# Substitutions in a nanobody modelled against a MazG-like protein

The target is a Caudoviricetes protein containing a putative NTP pyrophosphohydrolase MazG catalytic core domain.

Target sequence: MDLNKFAKRAFSNALKRKKITDTSNLGVQGAEALKGLMSEVEEFHKANPCEPSEHLPQYSEEVEELADIAITAFTELYRRGVDIEKVLHEKMKFNEQRT

Starting nanobody, numbered sequentially along the chain: DVQLVESGGGLVQAGGSLRLSCAASGFTFNDYFMYWGRQAPGKGREWVSGILPGSGFAAYASSVKGRFTISRDNAKNTLYLQMNNLKPEDTALYYCVKFNDPDDEGVKTAEDRLYWGQGTQVTVSS

Predicted structure:
Amino acid sequence: MDLNKFAKRAFSNALKRKKITDTSNLGVQGAEALKGLMSEVEEFHKANPCEPSEHLPQYSEEVEELADIAITAFTELYRRGVDIEKVLHEKMKFNEQRT
Amino acid sequence: DVQLVESGGGLVQAGGSLRLSCAASGFTFNDYFMYWGRQAPGKGREWVSGILPGSGFAAYASSVKGRFTISRDNAKNTLYLQMNNLKPEDTALYYCVKFNDPDDEGVKTAEDRLYWGQGTQVTVSS
Repeated sequence: MDLNKFAKRAFSNALKRKKITDTSNLGVQGAEALKGLMSEVEEFHKANPCEPSEHLPQYSEEVEELADIAITAFTELYRRGVDIEKVLHEKMKFNEQRT
Repeated sequence: DVQLVESGGGLVQAGGSLRLSCAASGFTFNDYFMYWGRQAPGKGREWVSGILPGSGFAAYASSVKGRFTISRDNAKNTLYLQMNNLKPEDTALYYCVKFNDPDDEGVKTAEDRLYWGQGTQVTVSS
């Protein structure tokens, strides 16, 4: 899976669903990212790990909400114009060196 | 009509505390994500803390985490920011901000997603 291509797909869907706007206004982007991530983390907090997801019943509610958090994060990385595989690799390299 | 009226700002010495209030009217306060933003002299606007409707789940900018506490009183339609251990770099005009839904009346551009109050000045002397 190409993570940059996946993130573009996530961004396009977020625009279509009106979760975010297509804007270069950093204040609006920040508010949309903040609200979006907070909403998905709250849903994860409420999720029952023992209940099947209503929409994806082969997975738990908890797994679905973790997927939603990831999709939201990729949307925000994409709209900031970064090479996602590169930034994730470099962040992991840095994290592995922490004492 | 939507109104956000901030109060509680002022001059305080470093290490001191202030509590900001934002009286909201003209919308169903309980349904909306609300946040505090600020603008320091010569700088752009930045978010400080946000709070989800209902549960009160909150997040903070790293620069204020552990010192500031956002809260809401849905019965009084009021948003609060408790600011402790204030630092000179916290000096700014503090804004109450309503995050509009994209389907709300009058929301046509990205800038319309945010409704800003007039702000209340916080000045922290060293």

All structures and effects described here are computed predictions, and none has been confirmed by experiment.

## Ile51→Leu

Ile51, in the nanobody's CDR2, only grazes target Met38. With leucine in its place, predicted affinity is essentially unchanged, and the starting design remains the parent sequence. Leu51 makes the same marginal contact, so rearranging the branches of this side chain probably alters little that the target encounters.

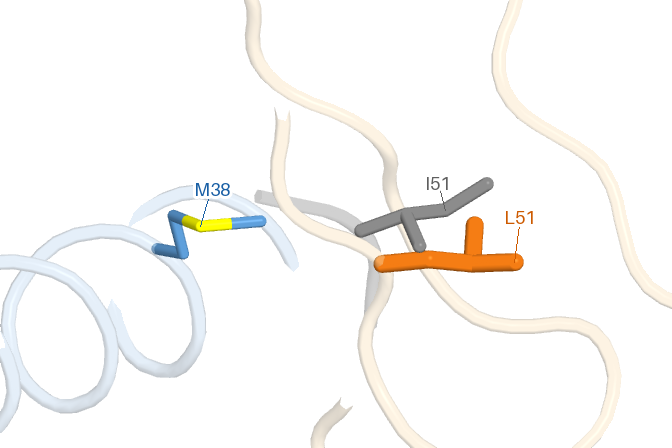
Ile51→Leu beside target Met38, with the old side chain in gray, the new one in orange and the target in blue. Dashes in these pictures mark polar contacts in a single prediction; a bond that most other predictions lack is treated as absent in the text.

## Gly50→Leu

Gly50 of CDR2 also lies just within reach of target Met38. The leucine variant is far less likely to bind, by the model, and is set aside. It has no reliable placement on the target. Glycine lacks a side chain, so one inference is that the helix bearing Met38 sits too close to admit leucine.

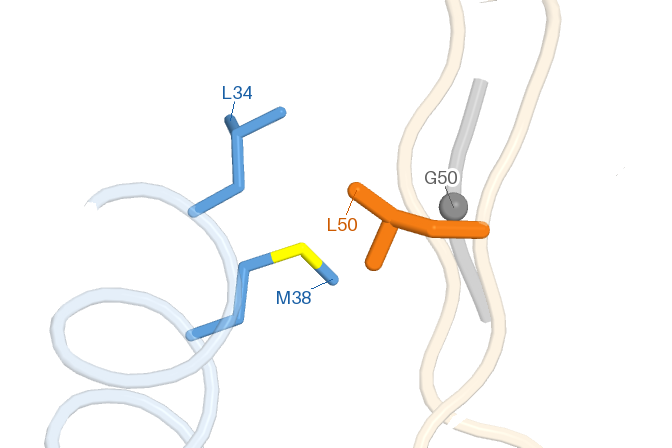
Gly50→Leu with target Leu34 and Met38.

## Gly54→Lys

Gly54, further along CDR2, has no consistent contact with the target. The calculation neither favors nor disfavors lysine here, and the parent sequence stays. Lys54 finds no steady partner either, which suggests that its long, charged side chain simply extends into solvent.

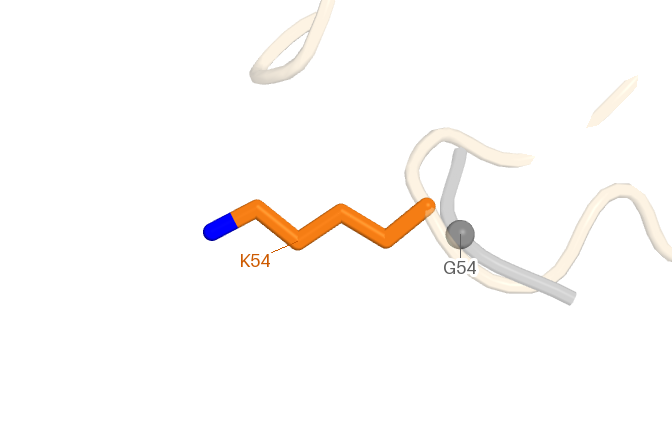
Gly54→Lys, with no target residue near enough to be drawn.

## Gly50→Ile

This substitution puts a β-branched side chain on Gly50, which brushes target Met38. Predicted affinity falls sharply, and glycine is retained. The model cannot settle on a complex. Isoleucine carries its bulk even nearer the backbone than leucine does, and plausibly meets the same shortage of room.

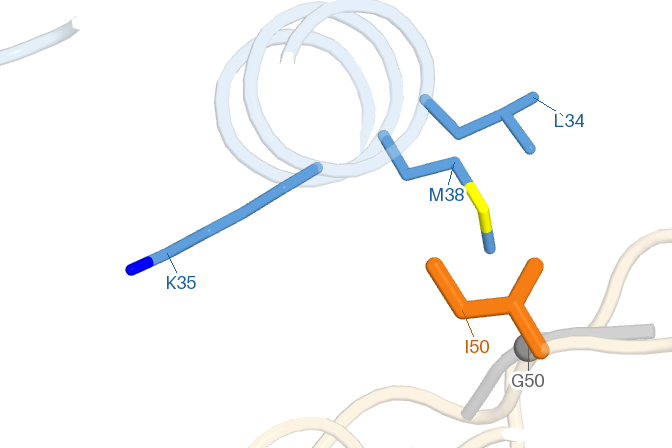
Gly50→Ile with target Leu34, Lys35 and Met38.

## Leu52→Tyr

Leu52 of CDR2 rests against target Met38 and Glu42. Tyrosine is strongly disfavored by the calculation and is not kept. No dependable binding geometry emerges, so the cause must be inferred: a long, rigid ring may not fit where the smaller leucine lies against the helix.

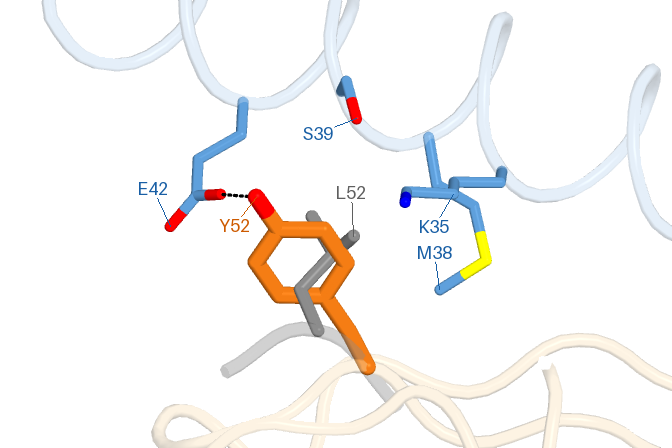
Leu52→Tyr with target Lys35, Met38, Ser39 and Glu42.

## Leu114→Gly

In CDR3, Leu114 makes nonpolar contact with target Val28 and Ala31. The modelled interaction gets weaker with glycine, so leucine stays. The variant's position on the target is uncertain. Removing the side chain probably uncovers a hydrophobic patch, and may also loosen the loop.

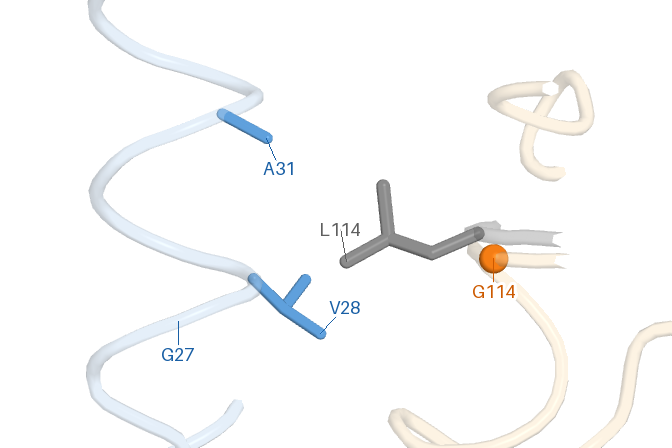
Leu114→Gly with target Gly27, Val28 and Ala31.

## Arg113→His

Arg113 of CDR3 lies along target Thr21 and Val28 and forms a salt bridge with Glu32. Histidine causes a large decrease in predicted affinity and is rejected. The model offers no trustworthy arrangement of the two chains. Histidine is shorter and mostly uncharged at neutral pH, so it probably cannot replace the pairing with Glu32.

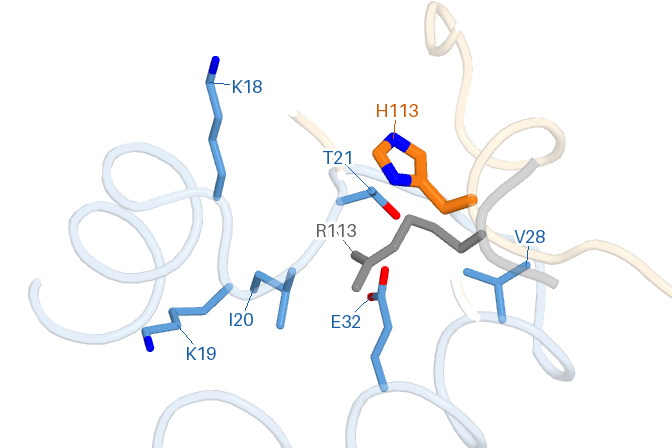
Arg113→His among target residues including Thr21, Val28 and Glu32.

## Ala59→Tyr

Ala59, in CDR2, touches target Met38. The tyrosine variant is about as likely to bind as the parent sequence, by the model, and is not adopted.

Tyr59 reaches target Leu34 as well as Met38. Elsewhere, nanobody Tyr35 gains contact with Leu34 and a hydrogen bond to the backbone of target Ala31, while nanobody Trp47 bonds to the backbone of target Gly27. There is evidently room for a ring, but the added contacts bring no net predicted benefit.

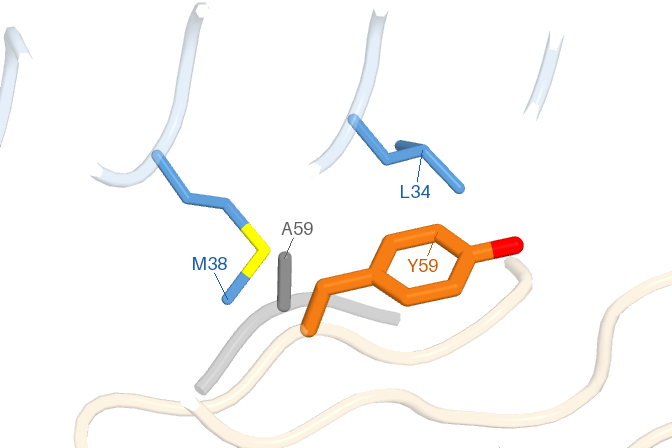
Ala59→Tyr with target Leu34 and Met38.

## Ala110→Leu

Ala110 of CDR3 sits against target Thr23 and Val28. Predicted affinity drops steeply with leucine, and alanine is kept. The variant cannot be placed with confidence. A methyl group may be all that fits where the target's loop meets its helix, with anything as large as leucine pushing CDR3 away.

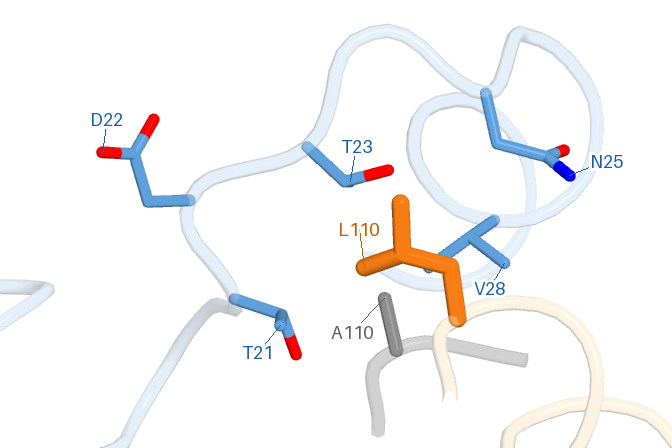
Ala110→Leu with target Thr21, Asp22, Thr23, Asn25 and Val28.

## Ile51→Arg

Here a charged residue replaces Ile51, which has only a glancing contact with target Met38. The modelled interaction is about as strong as before, and the parent sequence is unchanged.

Arg51 has no persistent target contact. Nanobody Ser55 loses its hydrogen bond to target Glu42, while the backbone of nanobody Phe57 gains one, an exchange that may roughly balance. Tolerance of both leucine and arginine suggests that side chain 51 contributes little to recognition.

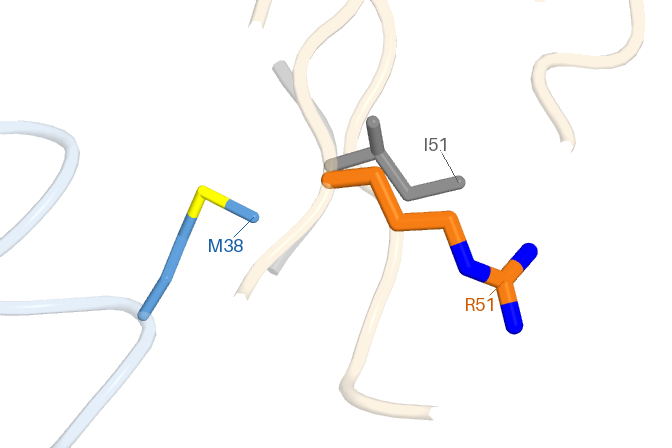
Ile51→Arg beside target Met38.

## Asp103→Glu

Asp103 of CDR3 forms a salt bridge with target Lys18. Lengthening it to glutamate leaves predicted affinity about level, and aspartate stays. Glu103 keeps the negative charge but hardly meets Lys18. This particular bridge therefore seems to be worth little, as is common for ion pairs that must compete with water.

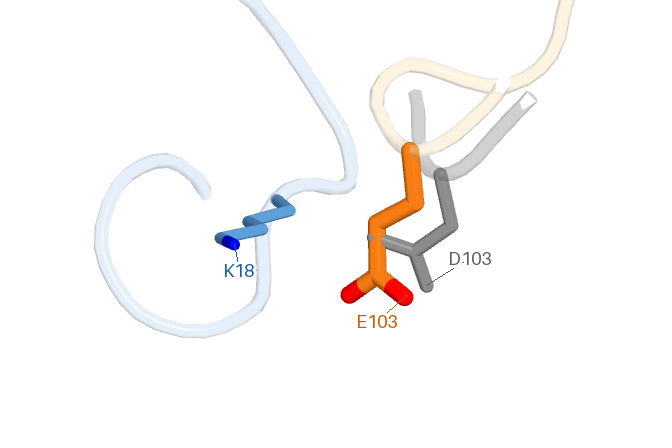
Asp103→Glu with target Lys18.

## Phe33→Trp

Phe33, in CDR1, lies across target Leu34, Lys35 and Met38. Tryptophan is disfavored by the calculation and is not carried forward. Trp33 touches the same residues, so the contacts do not explain the loss. The larger ring may fit less comfortably without reaching anything new.

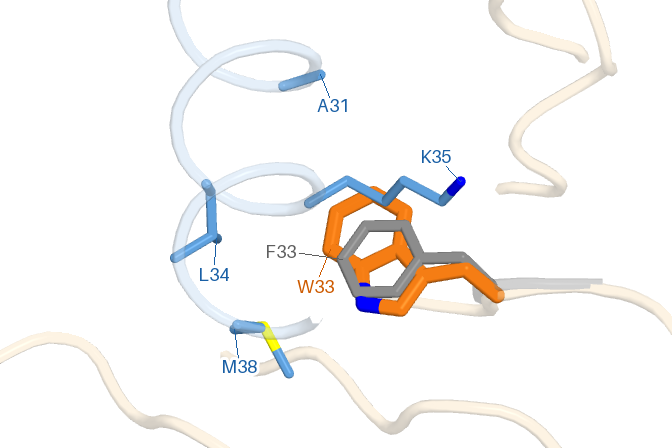
Phe33→Trp with target Ala31, Leu34, Lys35 and Met38.

## Gly50→Met

Methionine introduces a flexible, unbranched side chain at Gly50, next to target Met38. The modelled interaction gets much weaker, and glycine again remains. No well-defined complex is predicted. Leucine, isoleucine and methionine differ in shape yet fare alike, pointing to their volume, or to a backbone that needs glycine, as the likely cause.

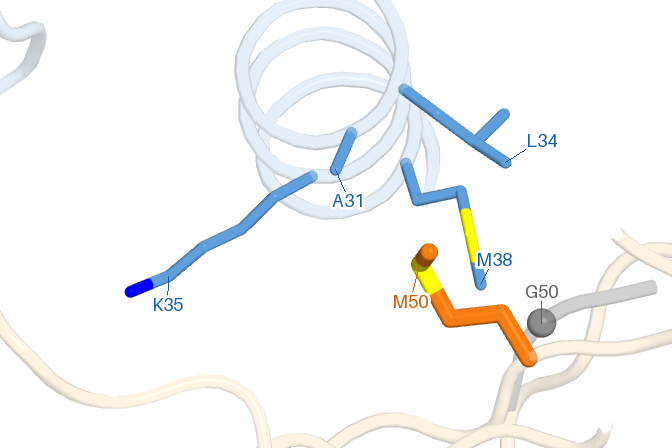
Gly50→Met with target Ala31, Leu34, Lys35 and Met38.

## Arg113→Phe

An aromatic ring now replaces Arg113, which contacts target Thr21 and Val28 and pairs with Glu32. This variant is much less likely to bind, by the model, and is discarded. Its docking is unresolved. Phenylalanine offers nonpolar surface but no charge, and the resemblance to the histidine result suggests that arginine's charge and reach both matter.

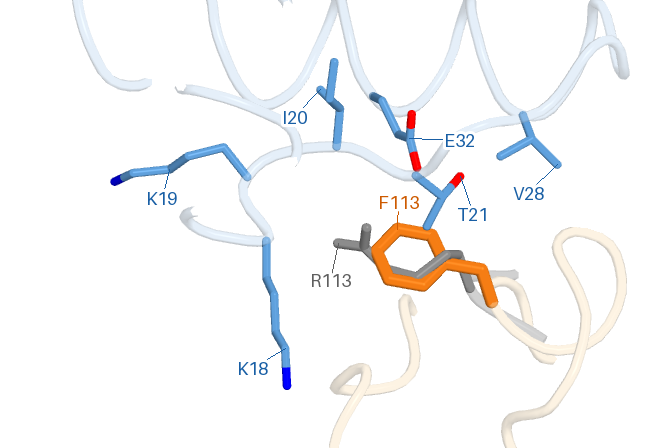
Arg113→Phe among target residues including Thr21, Val28 and Glu32.

## Phe99→Leu

Phe99 of CDR3 contacts target Ala31, Glu32 and Lys35. With leucine, predicted affinity rises, and this variant becomes the parent sequence.

Leu99 keeps Ala31 and Lys35 but no longer touches Glu32. Nanobody Arg113 trades its packing against target Thr21 for a hydrogen bond to it, and nanobody Leu114 gains contact with target Gly27. A smaller hydrophobic side chain may let CDR3 settle more comfortably, while taking a nonpolar ring away from the Glu32 carboxylate.

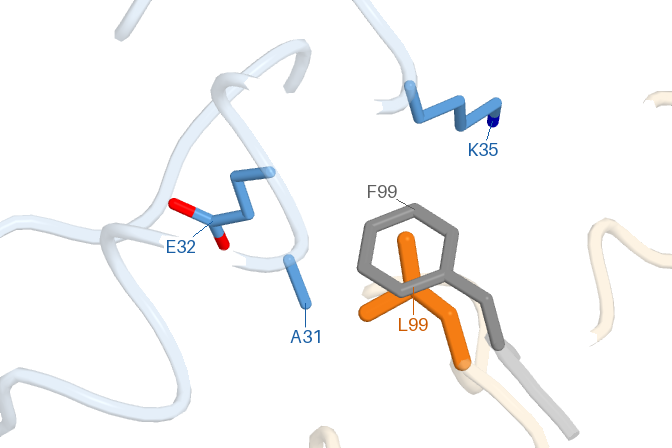
Phe99→Leu with target Ala31, Glu32 and Lys35.

## Phe33→Pro

In the Leu99 parent sequence, Phe33 still spans target Leu34, Lys35 and Met38. Proline makes no appreciable difference to predicted affinity, so phenylalanine is retained.

Pro33 touches only Lys35. Nanobody Tyr35 picks up target Leu34 and a hydrogen bond to the Ala31 backbone, while nanobody Trp47 leaves Leu34 and bonds to the backbone of target Gly27. These shifts may compensate for the missing ring. Position 33 appears to tolerate shrinking better than growth, although proline and tryptophan are compared with different parent sequences.

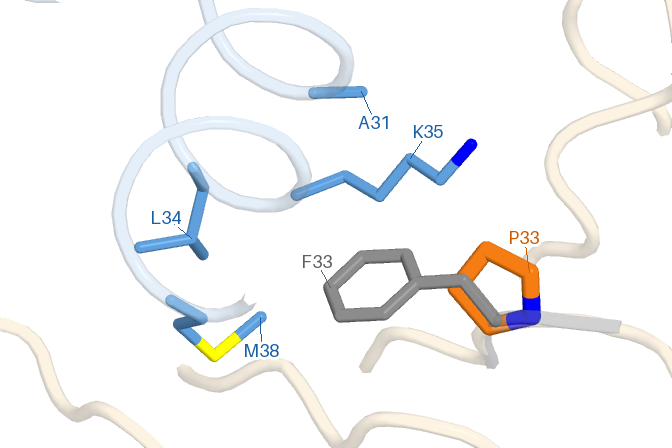
Phe33→Pro with target Ala31, Leu34, Lys35 and Met38.

## Arg113→Phe in the Leu99 background

With Leu99 present, nanobody Arg113 hydrogen-bonds to target Thr21, lies against Val28 and Glu32, and keeps its salt bridge to Glu32. Predicted affinity decreases with phenylalanine, though less severely than in the Phe99 background, and arginine stays.

This time the contacts can be read. Phe113 touches Thr21 and Val28, but the hydrogen bond and salt bridge are gone. Nanobody Pro102 and Asp103 add packing against target Thr21 and Lys18, respectively, which apparently cannot make up for the lost polar interactions.

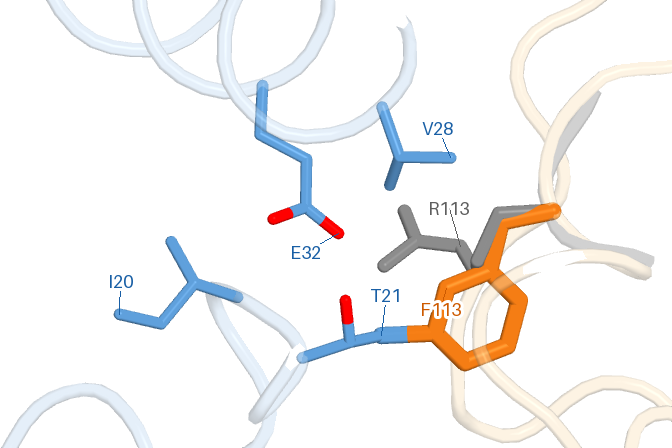
Arg113→Phe with target Ile20, Thr21, Val28 and Glu32.

## Tyr35→Ile

Nanobody Tyr35, in CDR1, rests against target Ala31. Isoleucine is favored by the calculation and joins Leu99 in the parent sequence.

Ile35 preserves the Ala31 contact. Framework residue Trp47 gives up target Leu34, packs against Gly27 and Gly30, and hydrogen-bonds to the Gly27 backbone. Trimming tyrosine plausibly lets the indole lie closer to this flat, glycine-rich part of the helix. The hydrogen bond alone is an unlikely explanation, since it also appears with Tyr59 and Pro33, neither of which raises predicted affinity.

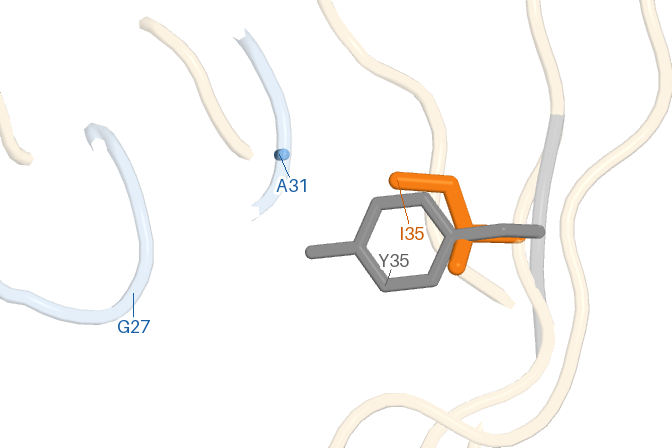
Tyr35→Ile with target Gly27 and Ala31.

## The resulting design

The best design overall combines Tyr35→Ile and Phe99→Leu. It is far more likely to bind than the starting nanobody, by the model, although confidence in its predicted interface is only moderate.

Final sequence: DVQLVESGGGLVQAGGSLRLSCAASGFTFNDYFMIWGRQAPGKGREWVSGILPGSGFAAYASSVKGRFTISRDNAKNTLYLQMNNLKPEDTALYYCVKLNDPDDEGVKTAEDRLYWGQGTQVTVSS

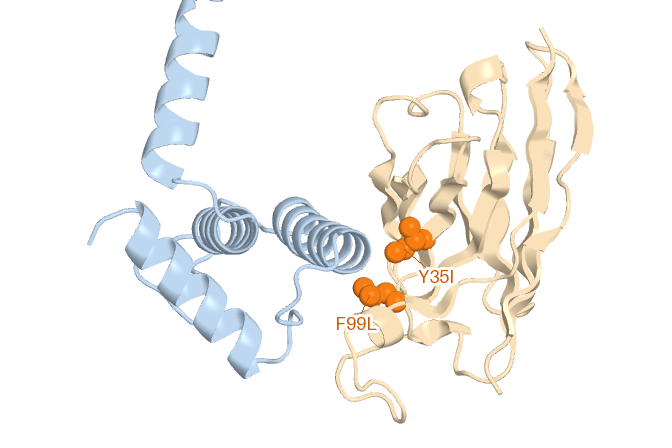
The final complex, with the target in pale blue, the nanobody in pale orange and the side chains that differ from the start as orange spheres.

## What the predictions favor against this target

The interface follows the target's helical surface from Gly27 to Glu42 and extends onto the preceding loop. Around target Ala31, the predictions favor medium-sized aliphatic side chains at nanobody positions 35 and 99 over the original aromatic rings. Nanobody Trp47 covers target Gly27 and Gly30, and Leu114 supplies hydrophobic contact with Val28 that is best left in place.

The clearest polar preference is for arginine at nanobody position 113, where it pairs with target Glu32 and hydrogen-bonds to Thr21. Histidine and phenylalanine both lower predicted affinity. The salt bridge from nanobody Asp103 to target Lys18 appears much less important.

Target Met38 is surrounded by nanobody Phe33, Leu52, Phe57 and Ala59, with Ser55 bonding to nearby target Glu42. Phe57 and Ser55, like Trp47, are not varied, so their roles rest on modelled contacts alone. Nanobody positions 51, 54 and 59 accept the substitutions tried without predicted gain, as does position 33 with proline.

Above all, the predictions argue against added bulk where the chains seem to fit closely. They favor glycine at nanobody position 50, alanine at 110, leucine over tyrosine at 52, and phenylalanine over tryptophan at 33.